Researcher: The target is non-specific lipid-transfer protein 2 from Arabidopsis thaliana: LMSCGTVNGNLAGCIAYLTRGAPLTQGCCNGVTNLKNMASTTPDRQQACRCLQSAAKAVGPGLNTARAAGLPSACKVNIPYKISASTNCNTVR

The starting antibody Fv is: VH: QITLKESGPTLVKPTQTLTLTCTFSGFSLSTSGVIVSWIRQPPGKALEWLASILFFDFKINNPSLKSRLTVTKDTSKNQVVLTMTNMDPVDTATYYCARMVLGYGGYYGMDVWGQGTLVTVSS VL: DIQMTQSPSSLSTSVGDRVTITCRASQGIGKDLAWYQQKPGKAPKLLIYAASNLQSGVASRFSGSGSGTDFTFTISSLQPEDVATYFCQQDFDFKGTFGQGTKLEIK

Predicted structure:
């Protein structure tokens, strides 16, 4: 099962984009792609969902929620569900 | 009232390892969006950022100091620890810890600083 | 790595004068810049964050402006208690680089 350490490590390059006015970088998008590819089973995707919720909570009110929601799209990575603090991760397929 | 306090030795010999502890009062290191940084200032000279530890223990070190620096966080003790190896007289400085809180739309700055501790490196 | 060039290195002027200090980043940093005041023997004090926002409890004579690479810090009317060294700091890449500082003195 995917660890939250792995999830967080792959998204470290996105922190400036998600919390400040910084532009989206290829390093960030490489991390998003890696996470998509690593979350290959339903349990892995549910775990990634839980890790992302924990990360959003840890970032707190400085998180740009629009950029977070649009990040897969901006990186051209197909993620068929939304991740937010209110998402029931058990419903992620 | 939020306070940070640096503690550790004030005199080290060349080649020794420096260990400094930053202890936080008035807020928890588990607080959302908190980042802790170490900064030093040689007497009469400019501030130099050394390292930061973000949430999730993600760490960023000043590249000019490379592997000399280790930063760790112990949330249960409300402490951040800096270890700096192979000290040299040029490393004589006041060492500060500071916190910042993530904000959207730009850098929110380091709003709380410790009082600093002077570390002298001499034989 | 991002370099911050601050100017002037020192400035001597009179009470009541307008003071301007500049910082230039070696690459675009958006608004990820802060200004600090430091008096001898004391820790730096945050004055301006996100390039232009006044920190709570800081006098309104202090202001900042700029984005990208060129940033300006202004004291609209210098007061005796403003004698200090002033630093800019970028944190665009979380590698909190400081400018070299500006010593401000009163004639």
């Amino acid at each position: 099962l995917m660890s939250c350490g792995t999830v967080n490590g792959n998204l470290a390059g996105c922190i400036a984009y998600l919390t400040r006015g910084a532009p989206l970088t290829q390093g960030c998008c490489n991390g998003v792609t890696n996470l998509k590819n690593m979350a290959s089973t339903t349990p892995d995707r549910q775990q990634a969902c839980r890790c992302l919720q924990s990360a959003a909570k840890a970032v707190g009110p400085g998180l740009n929620t629009a950029r977070a929601a649009g990040l897969p799209s901006a990186c051209k990575v197909n993620i068929p569900y939304k991740i937010s603090a209110s998402t029931n991760c058990n419903t992620v397929r | 009232q939020i306070t940070l306090k640096e503690s550790g030795p004030t005199l080290v010999k060349p080649t020794q390892t420096l260990t400094l502890t930053c202890t936080f009062s008035g807020f928890s290191l588990s607080t959302s969006g908190v980042i802790v940084s170490w900064i030093r200032q040689p007497p009469g000279k400019a501030l130099e950022w050394l390292a930061s530890i973000l949430f999730f223990d993600f760490k960023i070190n000043n590249p000019s100091l490379k592997s000399r620096l280790t930063v760790t966080k112990d949330t249960s003790k409300n402490q951040v620890v800096l270890t700096m190896t192979n000290m040299d007289p040029v490393d004589t400085a006041t060492y500060y810890c500071a916190r910042m809180v993530l904000g959207y739309g730009g850098y929110y700055g380091m709003d709380v600083w410790g009082q600093g501790t002077l570390v002298t490196v001499s034989s | 790595d991002i370099q911050m060039t601050q100017s002037p290195s020192s400035l001597s002027t009179s009470v009541g004068d307008r003071v301007t200090i500049t910082c230039r980043a070696s690459q675009g940093i958006g608004k990820d810049l802060a200004w600090y005041q430091q008096k001898p023997g004391k820790a730096p004090k945050l004055l301006i964050y996100a390039a232009s926002n006044l920190q709570s409890g800081v006098a309104s004579r202090f202001s900042g402006s700029g984005s990208g690479t060129d940033f300006t810090f202004t004291i609209s009317s210098l007061q005796p208690e403003d004698v200090a060294t002033y630093f800019c700091q970028q944190d665009f890449d979380f590698k909190g680089t400081f400018g070299q500082g500006t010593k401000l003195e009163i004639k």

Modeller: None of these binders has been made or tested, so all structures and binding effects are predictions.

Researcher: Numbering each chain sequentially and leaving target residues unprefixed, what does H:F56L/H:V101L do in the heavy chain?

Modeller: H:Phe56 in CDR-H2 rests against the target's helical Asn8, Ala55 and Ala58, while H:Val101 in CDR-H3 has no stable contact. The variant ranks about level with the start. It adopts a different pose, with H:Leu56 against Ile15 and Ala16 and its backbone hydrogen-bonded to Arg20. Neither mutation is kept.

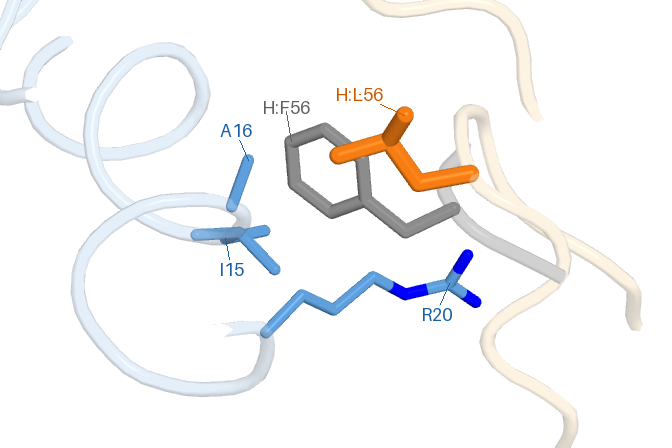
H:F56L near Ile15, Ala16 and Arg20, old binder overlaid on the new pose, with the old side chain gray, the new orange and target residues blue. Each close-up shows one of several predicted models, with close polar atoms joined by dashes; the discussion ignores those that don't recur across predictions.

Researcher: What about H:G103L/H:Y107W/L:F92P?

Modeller: In CDR-H3, H:Gly103 grazes Thr19 and Gly62 and H:Tyr107 meets Arg20; L:Phe92 in CDR-L3 covers Ala22 and Pro23. Predicted affinity hardly changes, so the baseline stays. H:Leu103 reaches Pro61 and H:Trp107 retains Arg20, perhaps offsetting the faint contacts of the smaller proline.

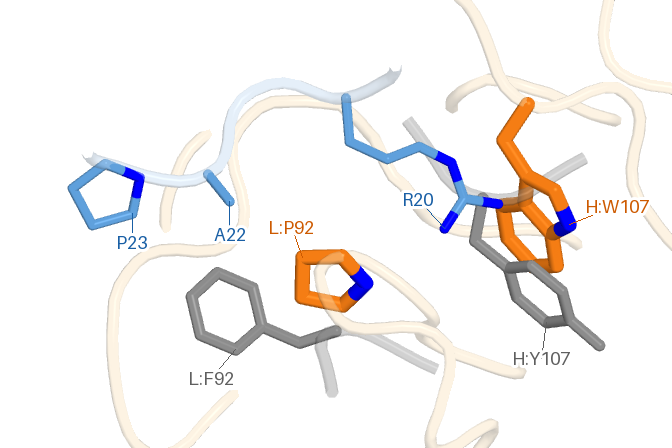
L:F92P/H:Y107W with Arg20, Ala22 and Pro23.

Researcher: And H:F55M/H:F58M/L:G30K?

Modeller: In CDR-H2, H:Phe55 contacts Ile15 and Val59, and H:Phe58 contacts Ala12; L:Gly30 in CDR-L1 has no lasting partner. This variant ranks higher and becomes the baseline. H:Met55 meets Ala58 and Val59, H:Met58 spans Asn8 and Ala12, and L:Lys30 hydrogen-bonds to the Gly21 backbone. Flexible methionines may suit these helices, though the credit cannot be divided.

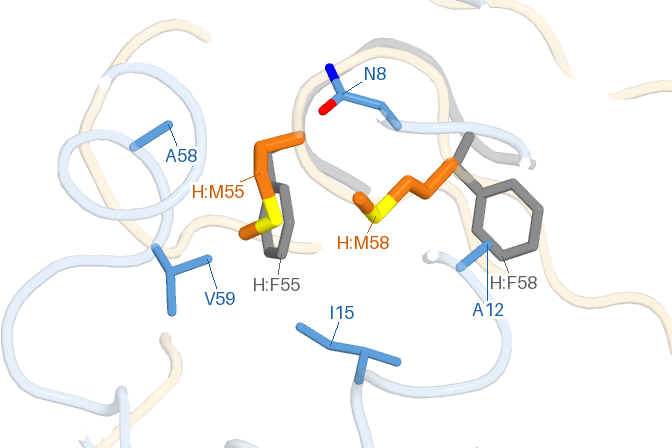
H:F55M/H:F58M with Asn8, Ala12, Ile15, Ala58 and Val59.

Researcher: How does H:F56V/H:M100R/H:Y104Q fare?

Modeller: H:Phe56 lies against Asn8, Ser54, Ala55 and Ala58. In CDR-H3, H:Met100 brushes Arg20, and H:Tyr104 brushes Pro61 and Gly62. The set is predicted to be harmless but is not retained. H:Val56 preserves most contacts and H:Gln104 bonds to the Pro61 backbone, but lost packing at H:Met55 and H:Tyr107 may cancel any benefit.

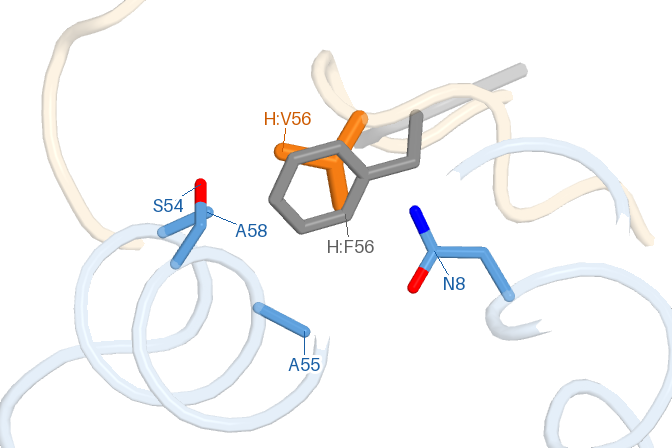
H:F56V with Asn8, Ser54, Ala55 and Ala58.

Researcher: What happens with H:M58D/H:G103L?

Modeller: H:Met58 sits on Asn8 and Ala12, and H:Gly103 just reaches Gly62. There is a large predicted loss, with no reliable pose, and the baseline stands. Burying a carboxylate against a helix without a compensating charge could be costly.

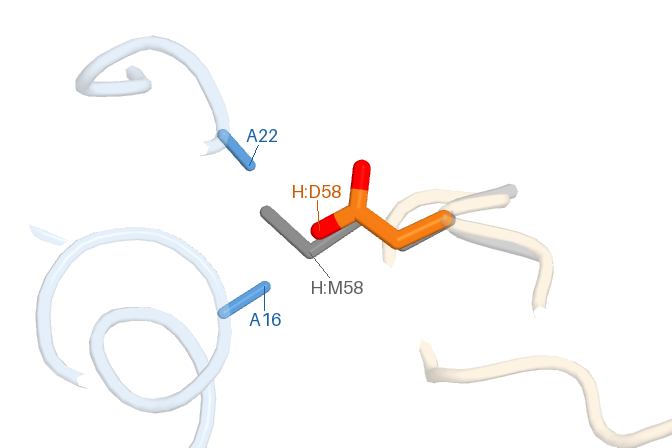
H:M58D near Ala16 and Ala22, old binder overlaid on the new pose.

Researcher: And H:I60L/L:D32Y?

Modeller: H:Ile60 in CDR-H2 only skims Ile15, as L:Asp32 in CDR-L1 does Arg20. The pair is predicted to bind more tightly and is carried forward. H:Leu60 settles on Ala12 and L:Tyr32 on Arg20, which also gains L:Phe92 packing and a hydrogen bond from L:Lys30 to its backbone. Aromatic rings suit arginine's flat, charged group, which may help outweigh CDR-H1's lost hydrogen bonds to Lys57 and Ala58.

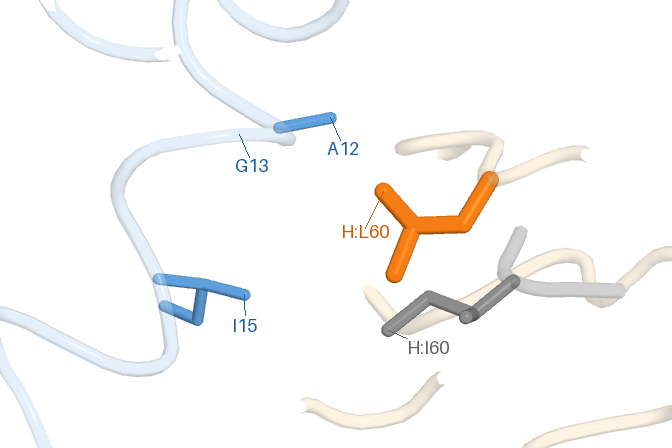
H:I60L with Ala12, Gly13 and Ile15.

Researcher: What does H:M58N do alone?

Modeller: H:Met58 now spans Asn8, Ala12 and Ile15. The ranking is much the same, and methionine stays. In a shifted pose, asparagine contacts Ala12 and Ile15 and bonds to the Ala12 backbone. The CDR-H1 bonds return while L:Lys30 loses its own, apparently an even trade.

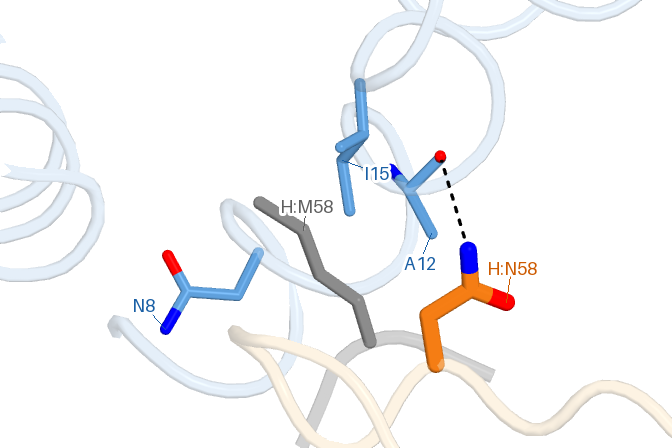
H:M58N with Asn8, Ala12 and Ile15.

Researcher: How about H:L54W/H:Y107W/L:Y32Q?

Modeller: H:Leu54 in CDR-H2 lightly touches Ile15, H:Tyr107 grazes Arg20, and L:Tyr32 lies against that arginine. Predicted affinity decreases sharply, and the variant is dropped. Without a dependable pose, crowding by tryptophan and loss of the L:Tyr32 ring are only possible explanations.

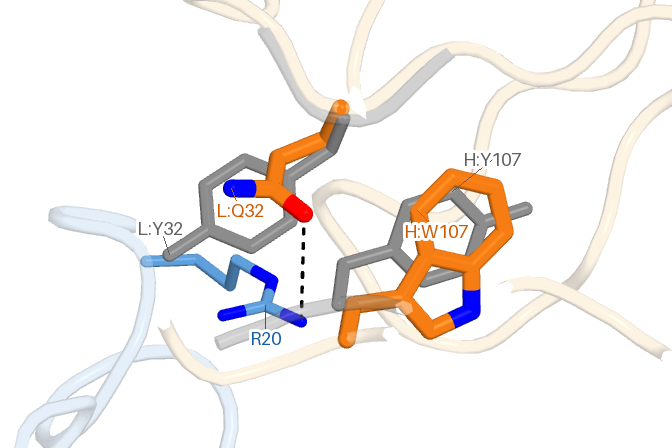
L:Y32Q/H:Y107W near Arg20, old binder overlaid on the new pose.

Researcher: And H:G103L by itself?

Modeller: H:Gly103 has no persistent target contact in this baseline. The mutation is predicted to be helpful and is kept. Leucine has none either, so contacts do not explain the result. It does point to aspartate as the likelier problem in H:M58D/H:G103L.

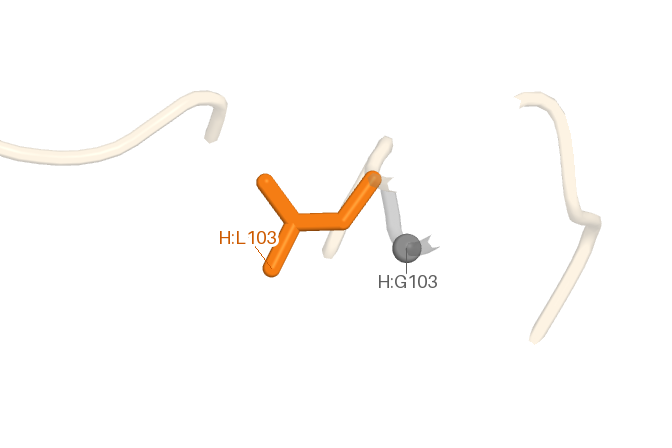
H:G103L, with no target residue near enough to draw.

Researcher: What comes of H:M58Q/L:K30E?

Modeller: H:Met58 covers Asn8, Ala12 and Ile15, and L:Lys30 bonds to the Arg20 backbone. The variant ranks far lower, lacks a trustworthy pose and is discarded. A glutamate side chain cannot donate lysine's hydrogen bond, which may matter, although glutamine could share the blame.

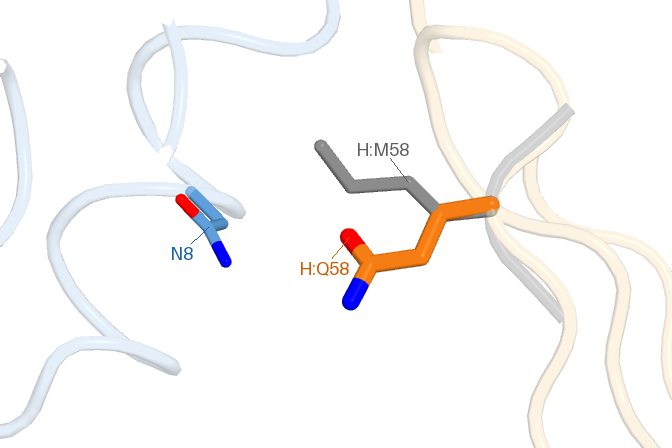
H:M58Q near Asn8, old binder overlaid on the new pose.

Researcher: And H:L102F/L:D91Q/L:G96L?

Modeller: H:Leu102 in CDR-H3 brushes Arg20. In CDR-L3, L:Asp91 holds Arg20 through a salt bridge and a backbone hydrogen bond, while L:Gly96 has no regular partner. The set is predicted to be very harmful and is left behind. Its pose is uncertain; removing the charge that pairs with Arg20 is a plausible cause, as is added bulk at the other sites.

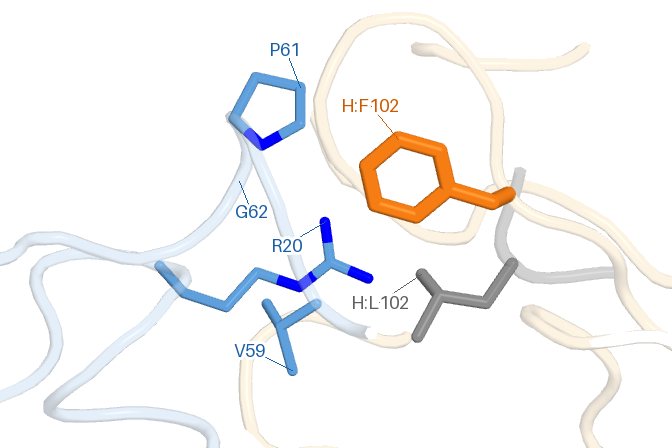
H:L102F with Arg20, Val59, Pro61 and Gly62.

Researcher: Where does H:F56L/L:Y32D/L:D93T rank?

Modeller: H:Phe56 contacts Asn8, Ala55 and Ala58, L:Tyr32 contacts Arg20, and L:Asp93 in CDR-L3 skims Ala16. It ranks alongside the baseline, which stays. H:Leu56 and L:Thr93 keep the same partners. L:Asp32 forms a salt bridge with Arg20 as L:Asp91 loses its own, so the charge pairing seems merely to move.

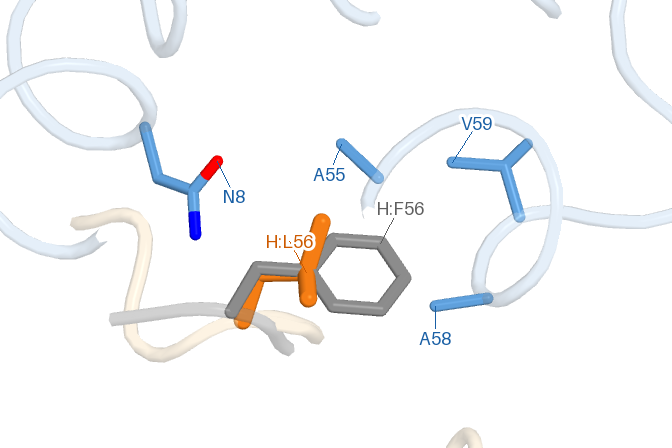
H:F56L with Asn8, Ala55, Ala58 and Val59.

Researcher: What if H:F56L comes alone?

Modeller: The phenylalanine again starts against Asn8, Ala55 and Ala58. Predicted affinity increases, making this the baseline. Leucine touches the same residues, so it may simply fit the alanine-rich surface more comfortably. Accompanying mutations or a different baseline could have masked that earlier.

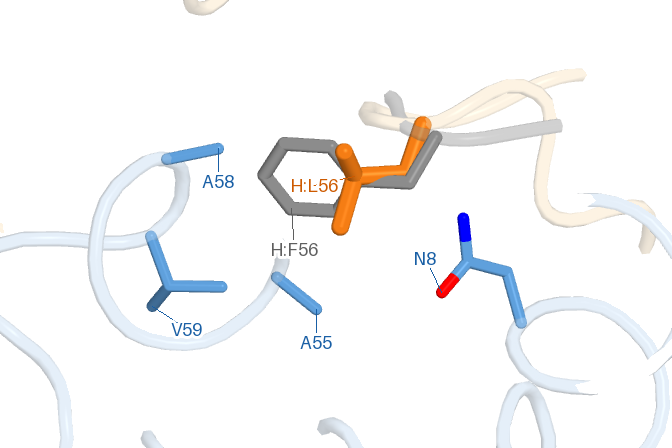
H:F56L beside Asn8, Ala55, Ala58 and Val59.

Researcher: And H:M58I?

Modeller: H:Met58 runs along Asn8, Ala12 and Ile15. The variant is predicted to bind more weakly, so methionine remains. Isoleucine misses Ile15, and H:Leu60 loses Ala12. A shorter, beta-branched side chain probably follows this helix less well, despite being hydrophobic.

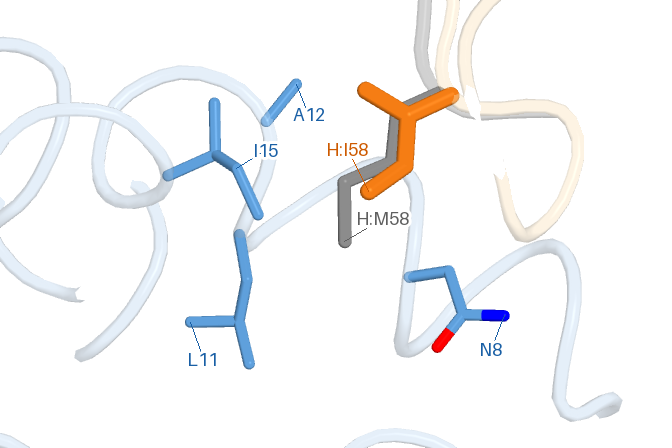
H:M58I with Asn8, Leu11, Ala12 and Ile15.

Researcher: What about L:Y32W/L:F92L?

Modeller: Both original rings lean on Arg20, and L:Phe92 also meets Ala22. There is no clear predicted gain or loss, and the baseline holds. Both replacements preserve that packing. L:Trp32 bonds to the Arg20 backbone while L:Lys30 stops doing so, which may leave the balance unchanged.

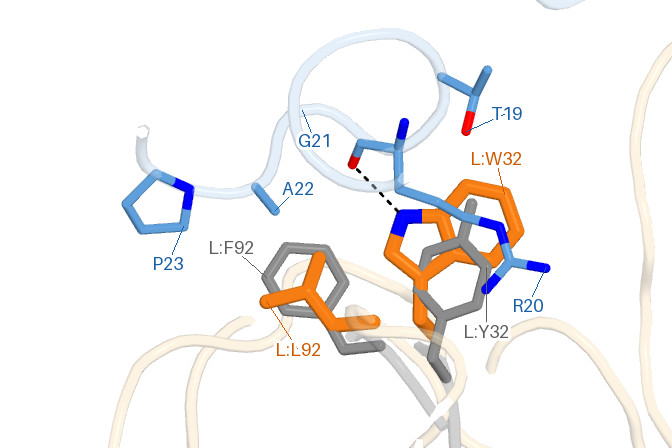
L:Y32W/L:F92L with the target stretch from Thr19 to Pro23.

Researcher: How does H:L56H/L:F94Y compare?

Modeller: H:Leu56 meets Asn8, Ala55 and Ala58; L:Phe94 in CDR-L3 meets Ile15, Ala16 and Arg20. The pair is predicted to be harmless but is not adopted. H:His56 adds hydrogen bonds to Ser54 and, through its backbone, Asn8; L:Tyr94 adds them to Thr19 and Arg20. The cost of stripping water from polar groups, plus H:Met58 losing Asn8 and Ala12, may offset these.

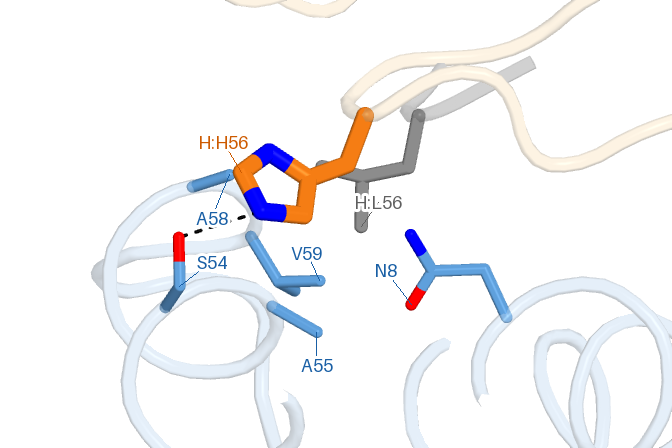
H:L56H with Asn8, Ser54, Ala55, Ala58 and Val59.

Researcher: And H:L60I/L:K30N/L:Y32D?

Modeller: H:Leu60 touches Ala12, while L:Lys30 and L:Tyr32 engage Arg20. A large predicted loss rules the variant out. The pose shifts: L:Asn30 keeps the bond to the Arg20 backbone, but H:Ile60 disengages, L:Asp32 scarcely reaches Arg20, and H:Met58 and L:Phe92 lose contacts. Poorer packing on both the helix and the arginine is the likely reason.

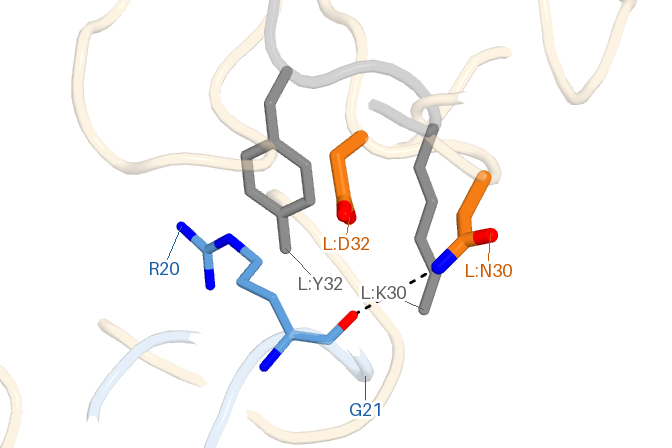
L:K30N/L:Y32D with Arg20 and Gly21.

Researcher: What does L:K30G do?

Modeller: L:Lys30 donates a hydrogen bond to the Arg20 backbone. The variant probably ranks lower, so lysine stays. Glycine makes no lasting contact, and new H:Tyr104 interactions with Val59, Gly60 and Pro61 may not make up for it.

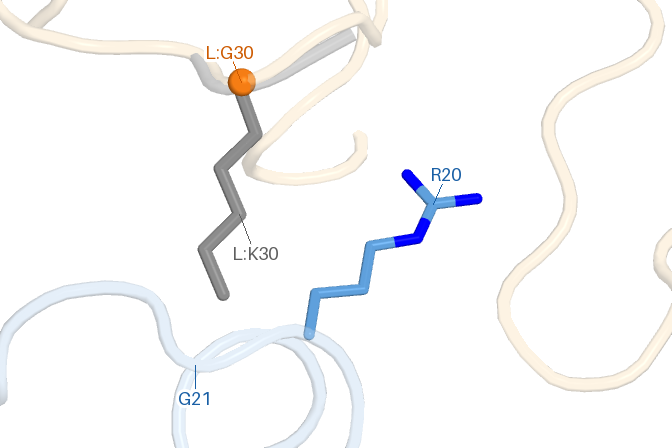
L:K30G with Arg20 and Gly21.

Researcher: And H:L56F/H:M58F?

Modeller: H:Leu56 contacts Asn8, Ala55 and Ala58, and H:Met58 contacts Asn8, Ala12 and Ile15. Predicted affinity decreases slightly, leaving the baseline in place. The rings keep those partners, with H:Phe56 adding Ser54 and H:Phe58 adding Leu11 and Ala55, so contacts alone do not explain the dip.

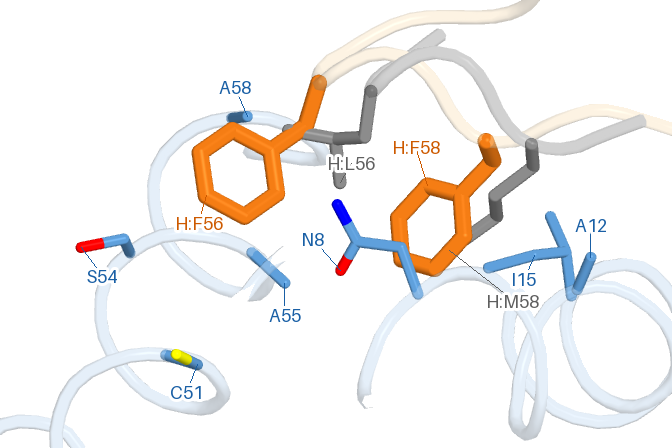
H:L56F/H:M58F with Asn8, Ala12, Ile15, Ser54, Ala55 and Ala58.

Researcher: Which design is best overall?

Modeller: It carries H:F55M/H:F56L/H:F58M/H:I60L/H:G103L/L:G30K/L:D32Y, ranks far higher than the start and has a confidently predicted interface: VH: QITLKESGPTLVKPTQTLTLTCTFSGFSLSTSGVIVSWIRQPPGKALEWLASILMLDMKLNNPSLKSRLTVTKDTSKNQVVLTMTNMDPVDTATYYCARMVLLYGGYYGMDVWGQGTLVTVSS VL: DIQMTQSPSSLSTSVGDRVTITCRASQGIKKYLAWYQQKPGKAPKLLIYAASNLQSGVASRFSGSGSGTDFTFTISSLQPEDVATYFCQQDFDFKGTFGQGTKLEIK

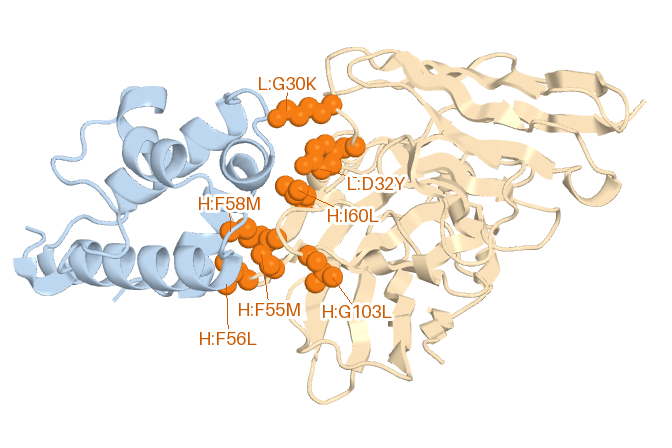
The final complex, target pale blue and binder pale orange, with side chains that differ from the start as orange spheres.

Researcher: What does this target want from a binder?

Modeller: The predictions favor nonaromatic hydrophobic side chains in CDR-H2 against the helices: H:Met55 on Ile15, H:Leu56 on Asn8, Ala55 and Ala58, H:Met58 along Asn8, Ala12 and Ile15, and H:Leu60 on Ala12. They also favor H:Leu103, without an evident contact.

Around Arg20, they favor a salt bridge from L:Asp91, a hydrogen-bond donor such as L:Lys30 for the backbone, and packing from L:Tyr32, L:Phe92 and L:Phe94, where some similar side chains are tolerated.

They argue against isoleucine at H:58 and probably glycine at L:30. Acids at those positions, glutamine at L:32 and losing L:Asp91 also look risky, though that evidence comes from combined mutations. Extra contacts or hydrogen bonds do not necessarily raise predicted affinity.